The target is a dihydrofolate reductase family protein from Arthrobacter, with this sequence: MVRTVYYVAASLDGFLIDAQNQPGGMNPGEHSGGSGASLLGDHYREFLGRVGAVAMGAGTYRSFLADTASWPYGRIPVWIFTHHEFPGIPGADITFIRGEVAEFHPDIVYDAGEKDVLLAGGGNIARQFMDDGLIDEMVFTVVPVALGSGRPVLPVGSITKAGVLLDTRSVGGGLVQLHYAFGPGEAFGAEAESAEE

Its site spans strands, loops and a helical stretch, and is met by an 82-residue minibinder with this starting sequence: SEKQKTIDSWRKNADKIAKDEKAYEEFEKEVVELLKQYYKIYDESKDEEEKKEAKKGSVEAIRLYKAIKRQHEAEEELRAKQ

The two are predicted to dock like this:
């Protein structure tokens, strides 16, 4: 079953950790004491082995353009939602699109084949996926700092249905990784109210 | 329309485009230019039918591009194994 997974790191107070706000943005292990960095790196590499397609927004892509040697996807098909003209990255399989996330999600799933879709972020594109019910799972690494401001990890306009916790991992250095599923599950707190009927 | 004729020509010539590296590189450039034309219509037109047609054409162009790209990559893999 192909799943769309939002794999992301954020501060305690829910702001994205990226190169613009913190050293190594998508490398949360740099804030840990060595062993945490290794475990996160191993988990991410194993996850990428199960990824057949990637979706991202313009902001995340700009971060890769600033350091193209950091491109971690090899030749995995990458779909970039943007209104801007950007150059490609040599050796990468990149498709730039403009339009609704729901319009192209089936095409991205098709590119994934038997593997998963990585939603690489940022928060604005992730919100669009969430609003259309297109995020199946979230792997959320909590970096133990508070930023006080920045770009929200998932800037929804209203409360969502509650996710179901699939796993939690303490990875050293104060880093915690949370794994949630999203779907037709129970609304947060709503079932208790309905049962009182 | 001229844009639809371009898409139809790509579809008719998909195998040739996928097998010839020079033709494929030119095709990628043509797709970029065609998408720019569709997006300009979508942004600037006051005619809702024209905007709807431009969106439809852009989606069709993207899907055809991906199909030809997949075929091109398959051709390159076969060549590398020989």
């Amino acid at each position: 079953m192909v799943r769309t997974v939002y794999y992301v790191a954020a501060s305690l107070d829910g702001f994205l950790i990226d190169a613009q706000n913190q050293p190594g943005g998508m490398n949360p292990g740099e804030h840990s004491g060595g062993s945490g960095a290794s475990l996160l790196g191993d988990h991410y590499r194993e996850f990428l082995g199960r990824v057949g397609a990637v979706a991202m927004g313009a902001g995340t892509y700009r971060s890769f353009l600033a350091d193209t040697a950091s491109w971690p996807y090899g030749r995995i098909p990458v779909w970039i939602f943007t209104h801007h003209e950007f150059p490609g990255i040599p050796g990468a399989d990149i498709t730039f699109i403009r339009g609704e996330v729901a319009e192209f999600h089936p095409d991205i799933v098709y590119d994934a084949g038997e593997k998963d879709v990585l939603l690489a972020g940022g928060g604005n594109i992730a919100r669009q996926f969430m609003d259309d019910g297109l995020i199946d799972e979230m792997v959320f690494t909590v970096v133990p700092v508070a930023l006080g401001s920045g770009r929200p990890v998932l800037p929804v306009g209203s409360i969502t249905k509650a996710g179901v916790l699939l796993d939690t991992r303490s990875v050293g250095g104060g880093l915690v990784q949370l794994h949630y599923a999203f779907g037709p599950g129970e609304a947060f707190g709503a079932e208790a109210e309905s049962a009182e009927e | 329309s001229e844009k639809q004729k371009t898409i139809d020509s790509w579809r008719k010539n998909a195998d040739k485009i996928a097998k010839d590296e020079k033709a494929y590189e030119e095709f990628e450039k043509e797709v970029v230019e065609l998408l720019k034309q569709y997006y300009k219509i979508y942004d600037e037109s006051k005619d809702e039918e024209e905007k709807k047609e431009a969106k439809k054409g852009s989606v069709e162009a993207i899907r055809l591009y991906k199909a030809i790209k997949r075929q091109h990559e398959a051709e390159e893999e076969l060549r590398a194994k020989q």

On the target, Trp79, Ile97 and Phe104 form a hydrophobic patch, accompanied by basic Arg75 and Arg98 and acidic Glu85, Asp93, Glu103, Asp107 and Asp111. The binder faces them with helices 2 and 3. All structures and effects on binding described here come from computation rather than experiment. Each variant substitutes binder residues in the running best, initially the starting design, and is compared with it.

Asparagine in place of Asp43, on helix 2, is a large predicted loss for binding. The aspartate forms a salt bridge with target Arg98, whereas the variant cannot be placed reliably on the target. Asparagine is similar in size but neutral, which suggests that the charge matters.

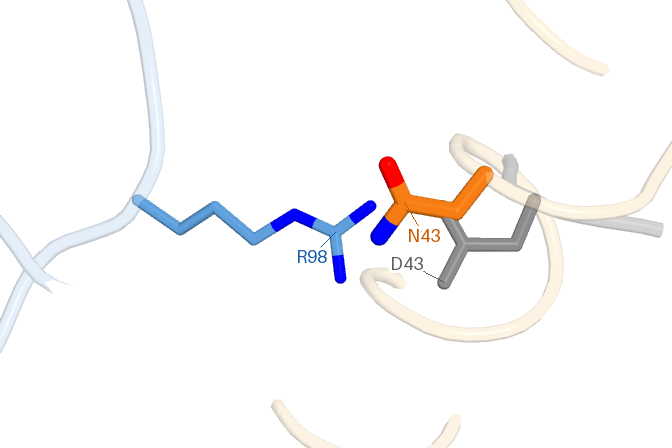
Asparagine in place of Asp43, overlaid on the earlier pose near target Arg98, with the old side chain gray, the new one orange and the target's residues blue. Each close-up shows one of several predicted models, with close polar atoms joined by dashes; the description keeps to bonds found in a majority of the models.

With tyrosine in place of Lys55, on helix 3, the binder is predicted to grip the target far better. The lysine only grazes target Glu100 and Glu103, while the tyrosine rests against target Gly99 and hydrogen-bonds to the Glu100 backbone. Glycine plausibly leaves room for a ring to lie close to this loop. This variant becomes the running best.

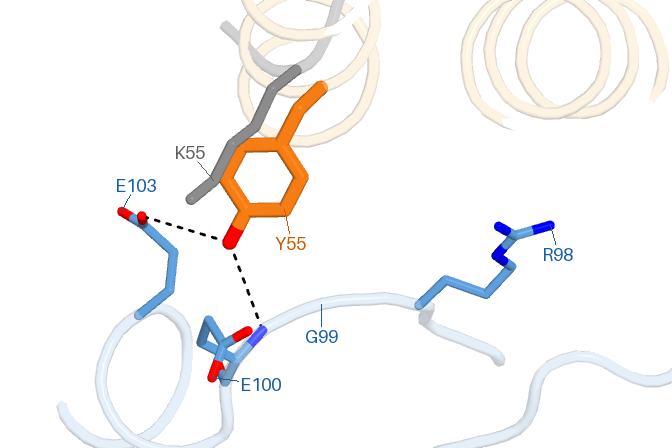
Tyrosine in place of Lys55, with target Arg98, Gly99, Glu100 and Glu103.

Per the model, asparagine in place of Asp43 together with isoleucine in place of Lys69 probably lowers affinity sharply. Neither can keep the original salt bridge, to target Arg98 and Asp93 respectively, and no dependable pose emerges. Asn43 is already damaging alone, so the isoleucine's share is unknown.

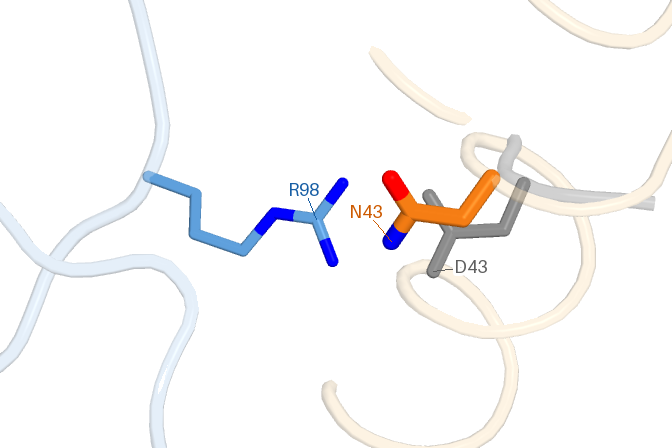
Asparagine in place of Asp43, overlaid on the earlier pose beside target Arg98.

Leucine in place of Lys69 with lysine in place of Arg70, both on helix 3, is a large computed loss for binding. In the running best, Lys69 pairs with target Asp93, and Arg70 lies against target Tyr110 while pairing with Asp111. The variant's placement is uncertain; losing the charge at 69 or the flat guanidinium group at 70 could be responsible.

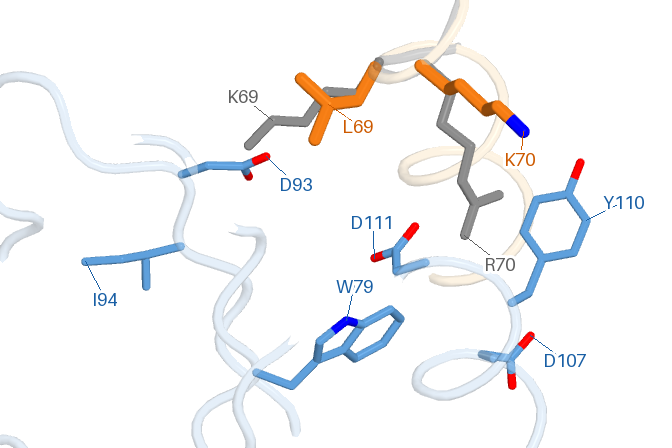
Leucine in place of Lys69 and lysine in place of Arg70, overlaid on the earlier pose near target Asp93, Tyr110 and Asp111.

With glutamine in place of Tyr39 and histidine in place of Asp43, the modelled grip is far worse. Both original residues hold target Arg98, one by packing and the other by charge. Removing that support may explain why the variant finds no convincing pose.

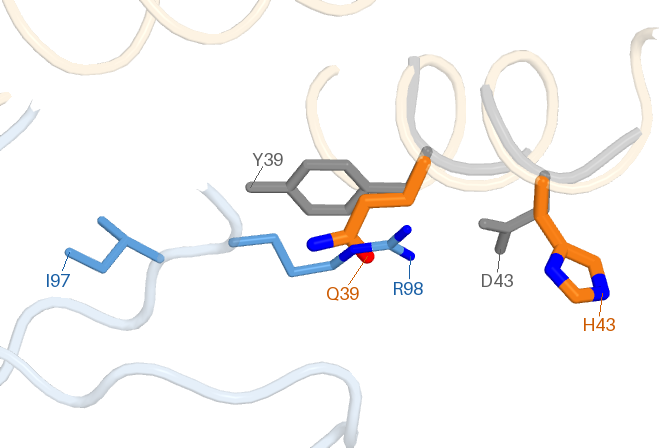
Glutamine in place of Tyr39 and histidine in place of Asp43, overlaid on the earlier pose at target Arg98.

Tryptophan in place of Tyr55 probably lowers affinity a great deal, according to the model. The larger ring contacts target Arg98 and Gly99 and hydrogen-bonds to Glu103, but gives up the bond to the Glu100 backbone. Binder Arg63 also loses a salt bridge to target Glu103. An aromatic ring alone therefore seems insufficient, and tyrosine's shape and hydroxyl may both count.

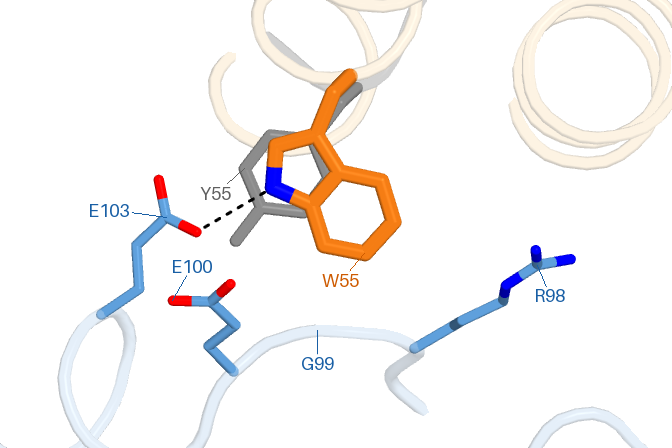
Tryptophan in place of Tyr55, with target Arg98, Gly99, Glu100 and Glu103.

Combining histidine in place of Lys36, serine in place of Val59 and tyrosine in place of Arg70 is a large predicted loss for binding. Lys36 and Arg70 supply salt bridges to target Glu85 and Asp111, and Val59 sits against target Glu103 and Phe104. The variant has no trustworthy pose, and the loss cannot be assigned to any one substitution.

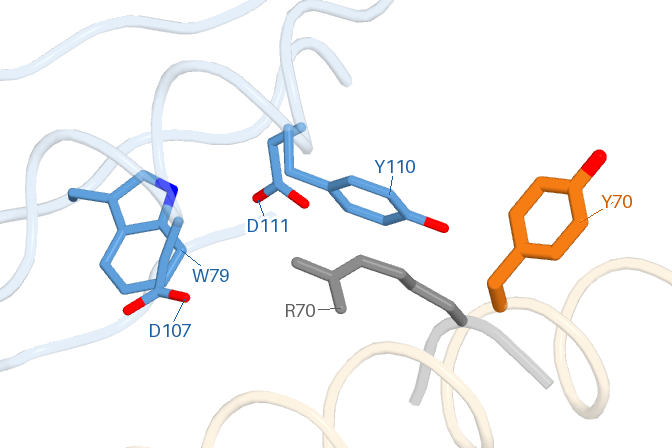
Tyrosine in place of Arg70, with target Trp79, Asp107, Tyr110 and Asp111.

With glutamate in place of Tyr42, proline in place of Glu48 and valine in place of Leu64, the binder is expected to grip better. Position 42, on helix 2, only brushes target Arg98 before and after, and the other two, on helix 3, make no lasting contact with the target. The contacts do not explain the gain. All three substitutions are carried forward.

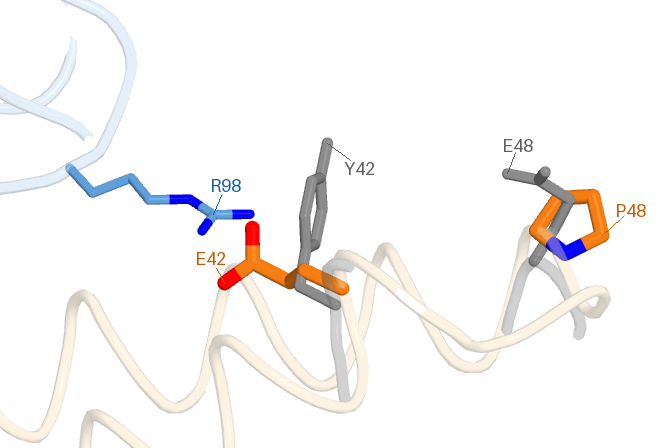
Glutamate in place of Tyr42 and proline in place of Glu48, with target Arg98.

Per the model, tryptophan in place of Tyr39, glutamate in place of Pro48 and valine in place of Ile62 together probably lower affinity. Position 39 still meets target Arg98, position 62 still meets target Ile97 and Phe104, and position 48 stays out of steady contact. Valine may fill the hydrophobic patch less well, but the unchanged partners leave the cause open.

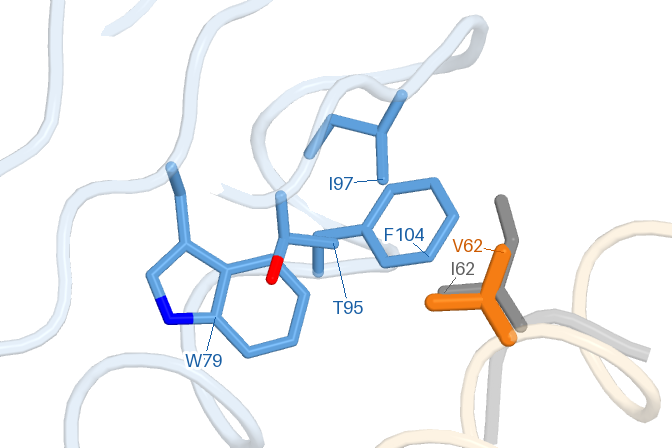
Valine in place of Ile62, with target Trp79, Thr95, Ile97 and Phe104.

Arginine in place of Lys36 with lysine in place of Glu73 is a computed gain for binding. Lys36 scarcely reaches target Glu85 in the running best, whereas arginine forms a salt bridge with it. Glu73 pairs with target Arg75 but lies near the like-charged Asp93; lysine pairs with Asp93 and hydrogen-bonds to the Arg75 backbone. Binder Glu76 now pairs with target Arg75, and a hydrogen bond to target Thr95 passes from binder Lys66 to Lys69. Better charge matching is a likely reason, though neither substitution is tested alone. Both join the running best.

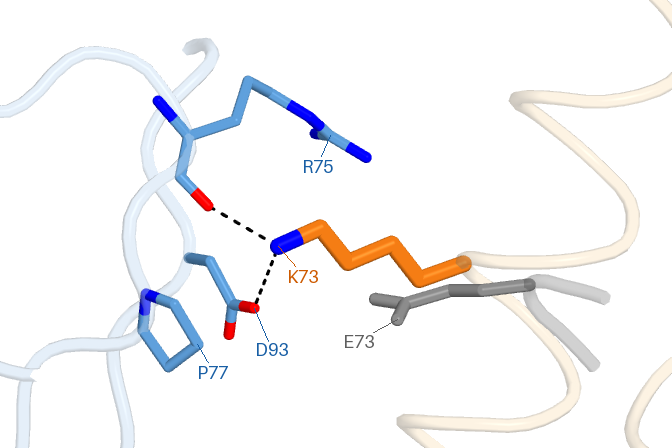
Lysine in place of Glu73, with target Arg75, Pro77 and Asp93.

With tyrosine in place of Glu76, late in helix 3, the predicted grip is about the same. The salt bridge to target Arg75 disappears and no steady contact replaces it, suggesting that this pair contributes little. The running best keeps Glu76.

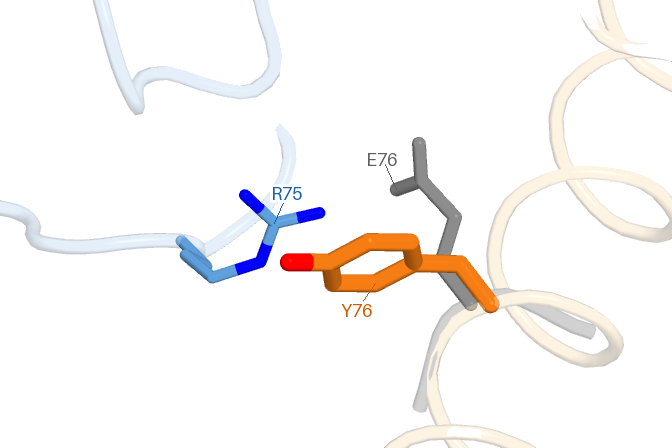
Tyrosine in place of Glu76, with target Arg75.

Aspartate in place of Tyr39 with tyrosine in place of Val59 probably cuts affinity steeply, per the model. Asp39 gains a salt bridge to target Arg98, and Tyr59 stays against target Phe104 while hydrogen-bonding to Asp107 and the Glu103 backbone. However, binder Arg63 loses its bonds to target Glu103, and binder Tyr65 leaves target Thr95. A bulky ring at 59 may unsettle its neighbours enough to outweigh the new contacts.

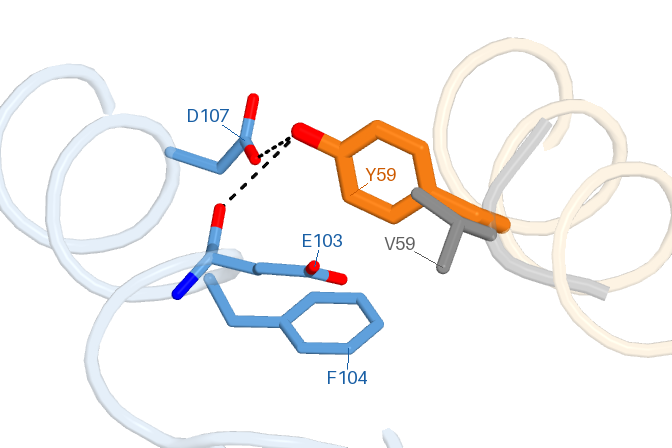
Tyrosine in place of Val59, with target Glu103, Phe104 and Asp107.

The combination of arginine in place of Tyr55, glutamine in place of Ile62 and arginine in place of Lys73 is a predicted loss for binding. Arg55 trades tyrosine's packing and hydrogen bonds for a salt bridge to target Glu103, which binder Arg63 loses. Gln62 reaches the target's Arg98 backbone but brings a polar group against Ile97 and Phe104. Arg73 still pairs with target Asp93 but approaches the positive Arg75. Any of these could contribute.

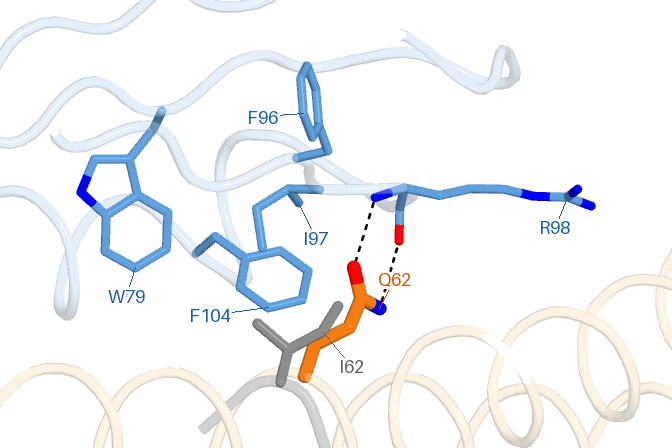
Glutamine in place of Ile62, with target Trp79, Ile97, Arg98 and Phe104.

With lysine in place of Arg36, arginine in place of Tyr55 and methionine in place of Ile62, the binder grips worse in the model. Lys36 keeps the bridge to target Glu85, and Met62 still covers target Ile97 and Phe104. Arg55 again abandons the target's Gly99 and Glu100 and pairs with Glu103 as binder Arg63 lets go, suggesting that the arginines compete.

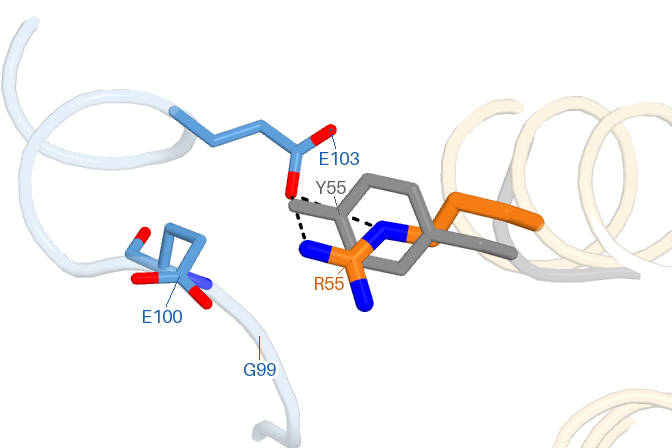
Arginine in place of Tyr55, with target Gly99, Glu100 and Glu103.

According to the model, glutamate in place of Asp43 with methionine in place of Val59 probably reduces affinity. Glu43 still pairs with target Arg98 and Met59 still touches target Glu103 and Phe104, but binder Arg63 loses its bridge to Glu103. The longer side chains may fit less well despite their similar chemistry.

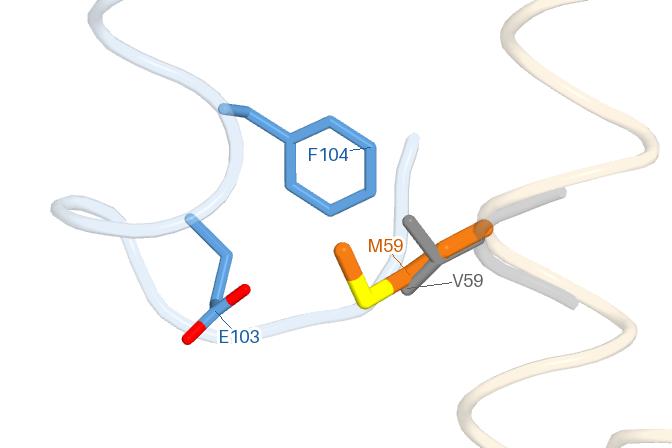
Methionine in place of Val59, with target Glu103 and Phe104.

Arginine in place of Lys66 with glutamate in place of Leu78, both on helix 3, is predicted to be roughly binding-neutral. Arg66 retains lysine's contacts with target Trp79, Thr95 and Asp111, adding a salt bridge to Asp93 and a hydrogen bond to Thr95. Binder Lys69 loses its own bond to Thr95, perhaps offsetting these, while position 78 has no steady partner either way. Neither substitution is kept.

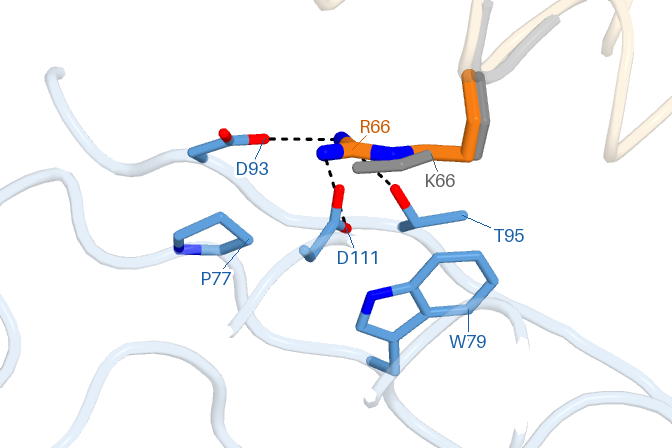
Arginine in place of Lys66, with target Trp79, Asp93, Thr95 and Asp111.

With aspartate in place of Lys66, the computed grip is far worse. Aspartate still touches target Trp79 but no longer lies against Thr95, and it sets a negative charge beside target Asp111, lysine's salt-bridge partner. Turning attraction into repulsion is the likely cause, and new contact between binder Ile62 and target Trp79 does not make up for it.

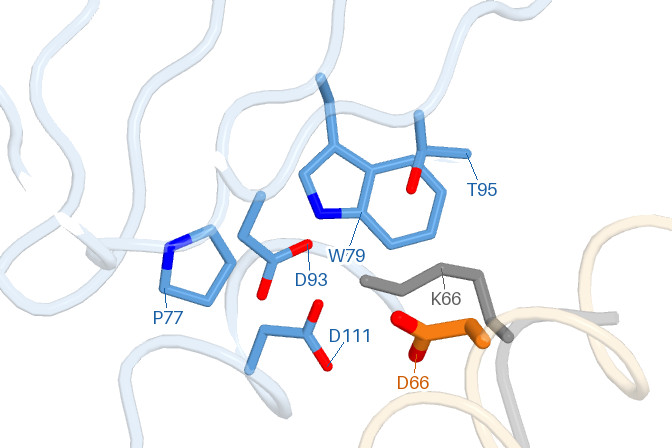
Aspartate in place of Lys66, with target Trp79, Asp93, Thr95 and Asp111.

The overall best design carries Arg36, Glu42, Pro48, Tyr55, Val64 and Lys73, and is predicted to bind far better than the start, with a confidently modelled interface. Its sequence is: SEKQKTIDSWRKNADKIAKDEKAYEEFEKEVVELLRQYYKIEDESKDPEEKKEAYKGSVEAIRVYKAIKRQHKAEEELRAKQ

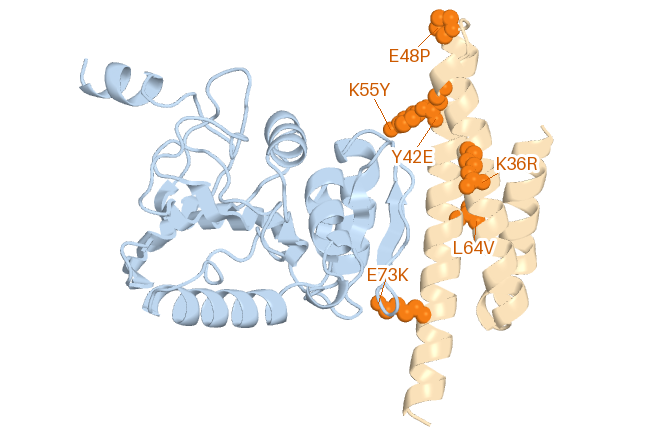
The final complex, with the target pale blue, the binder pale orange and side chains that differ from the start as orange spheres.

The predictions favor a compact hydrophobic center surrounded by matched charges. On binder helix 3, that means Val59 and Ile62 over the target's Phe104 and Ile97, and tyrosine at 55 against the target's Gly99 and Glu100 backbone. Basic residues at 63, 66, 69, 70 and 73 meet the target's acidic Glu103, Asp107, Asp111 and Asp93. On helix 2, the favored arrangement has Arg36 facing target Glu85, with Tyr39 and Asp43 holding target Arg98, joined by Glu42 in the final model. Single substitutions give the clearest support to Asp43, Tyr55 and a long, positive side chain at 66, whereas positions 76 and 78 appear tolerant.

The predictions disfavor neutralizing position 43, making 66 acidic or enlarging 55 to tryptophan. Less certainly, because the evidence comes from combined substitutions, they also disfavor arginine at 55 and replacements for Tyr39, Val59, Ile62, Lys69 or Arg70. Several poorer variants lose the salt bridge from binder Arg63 to target Glu103, so a new contact is best weighed against those it displaces.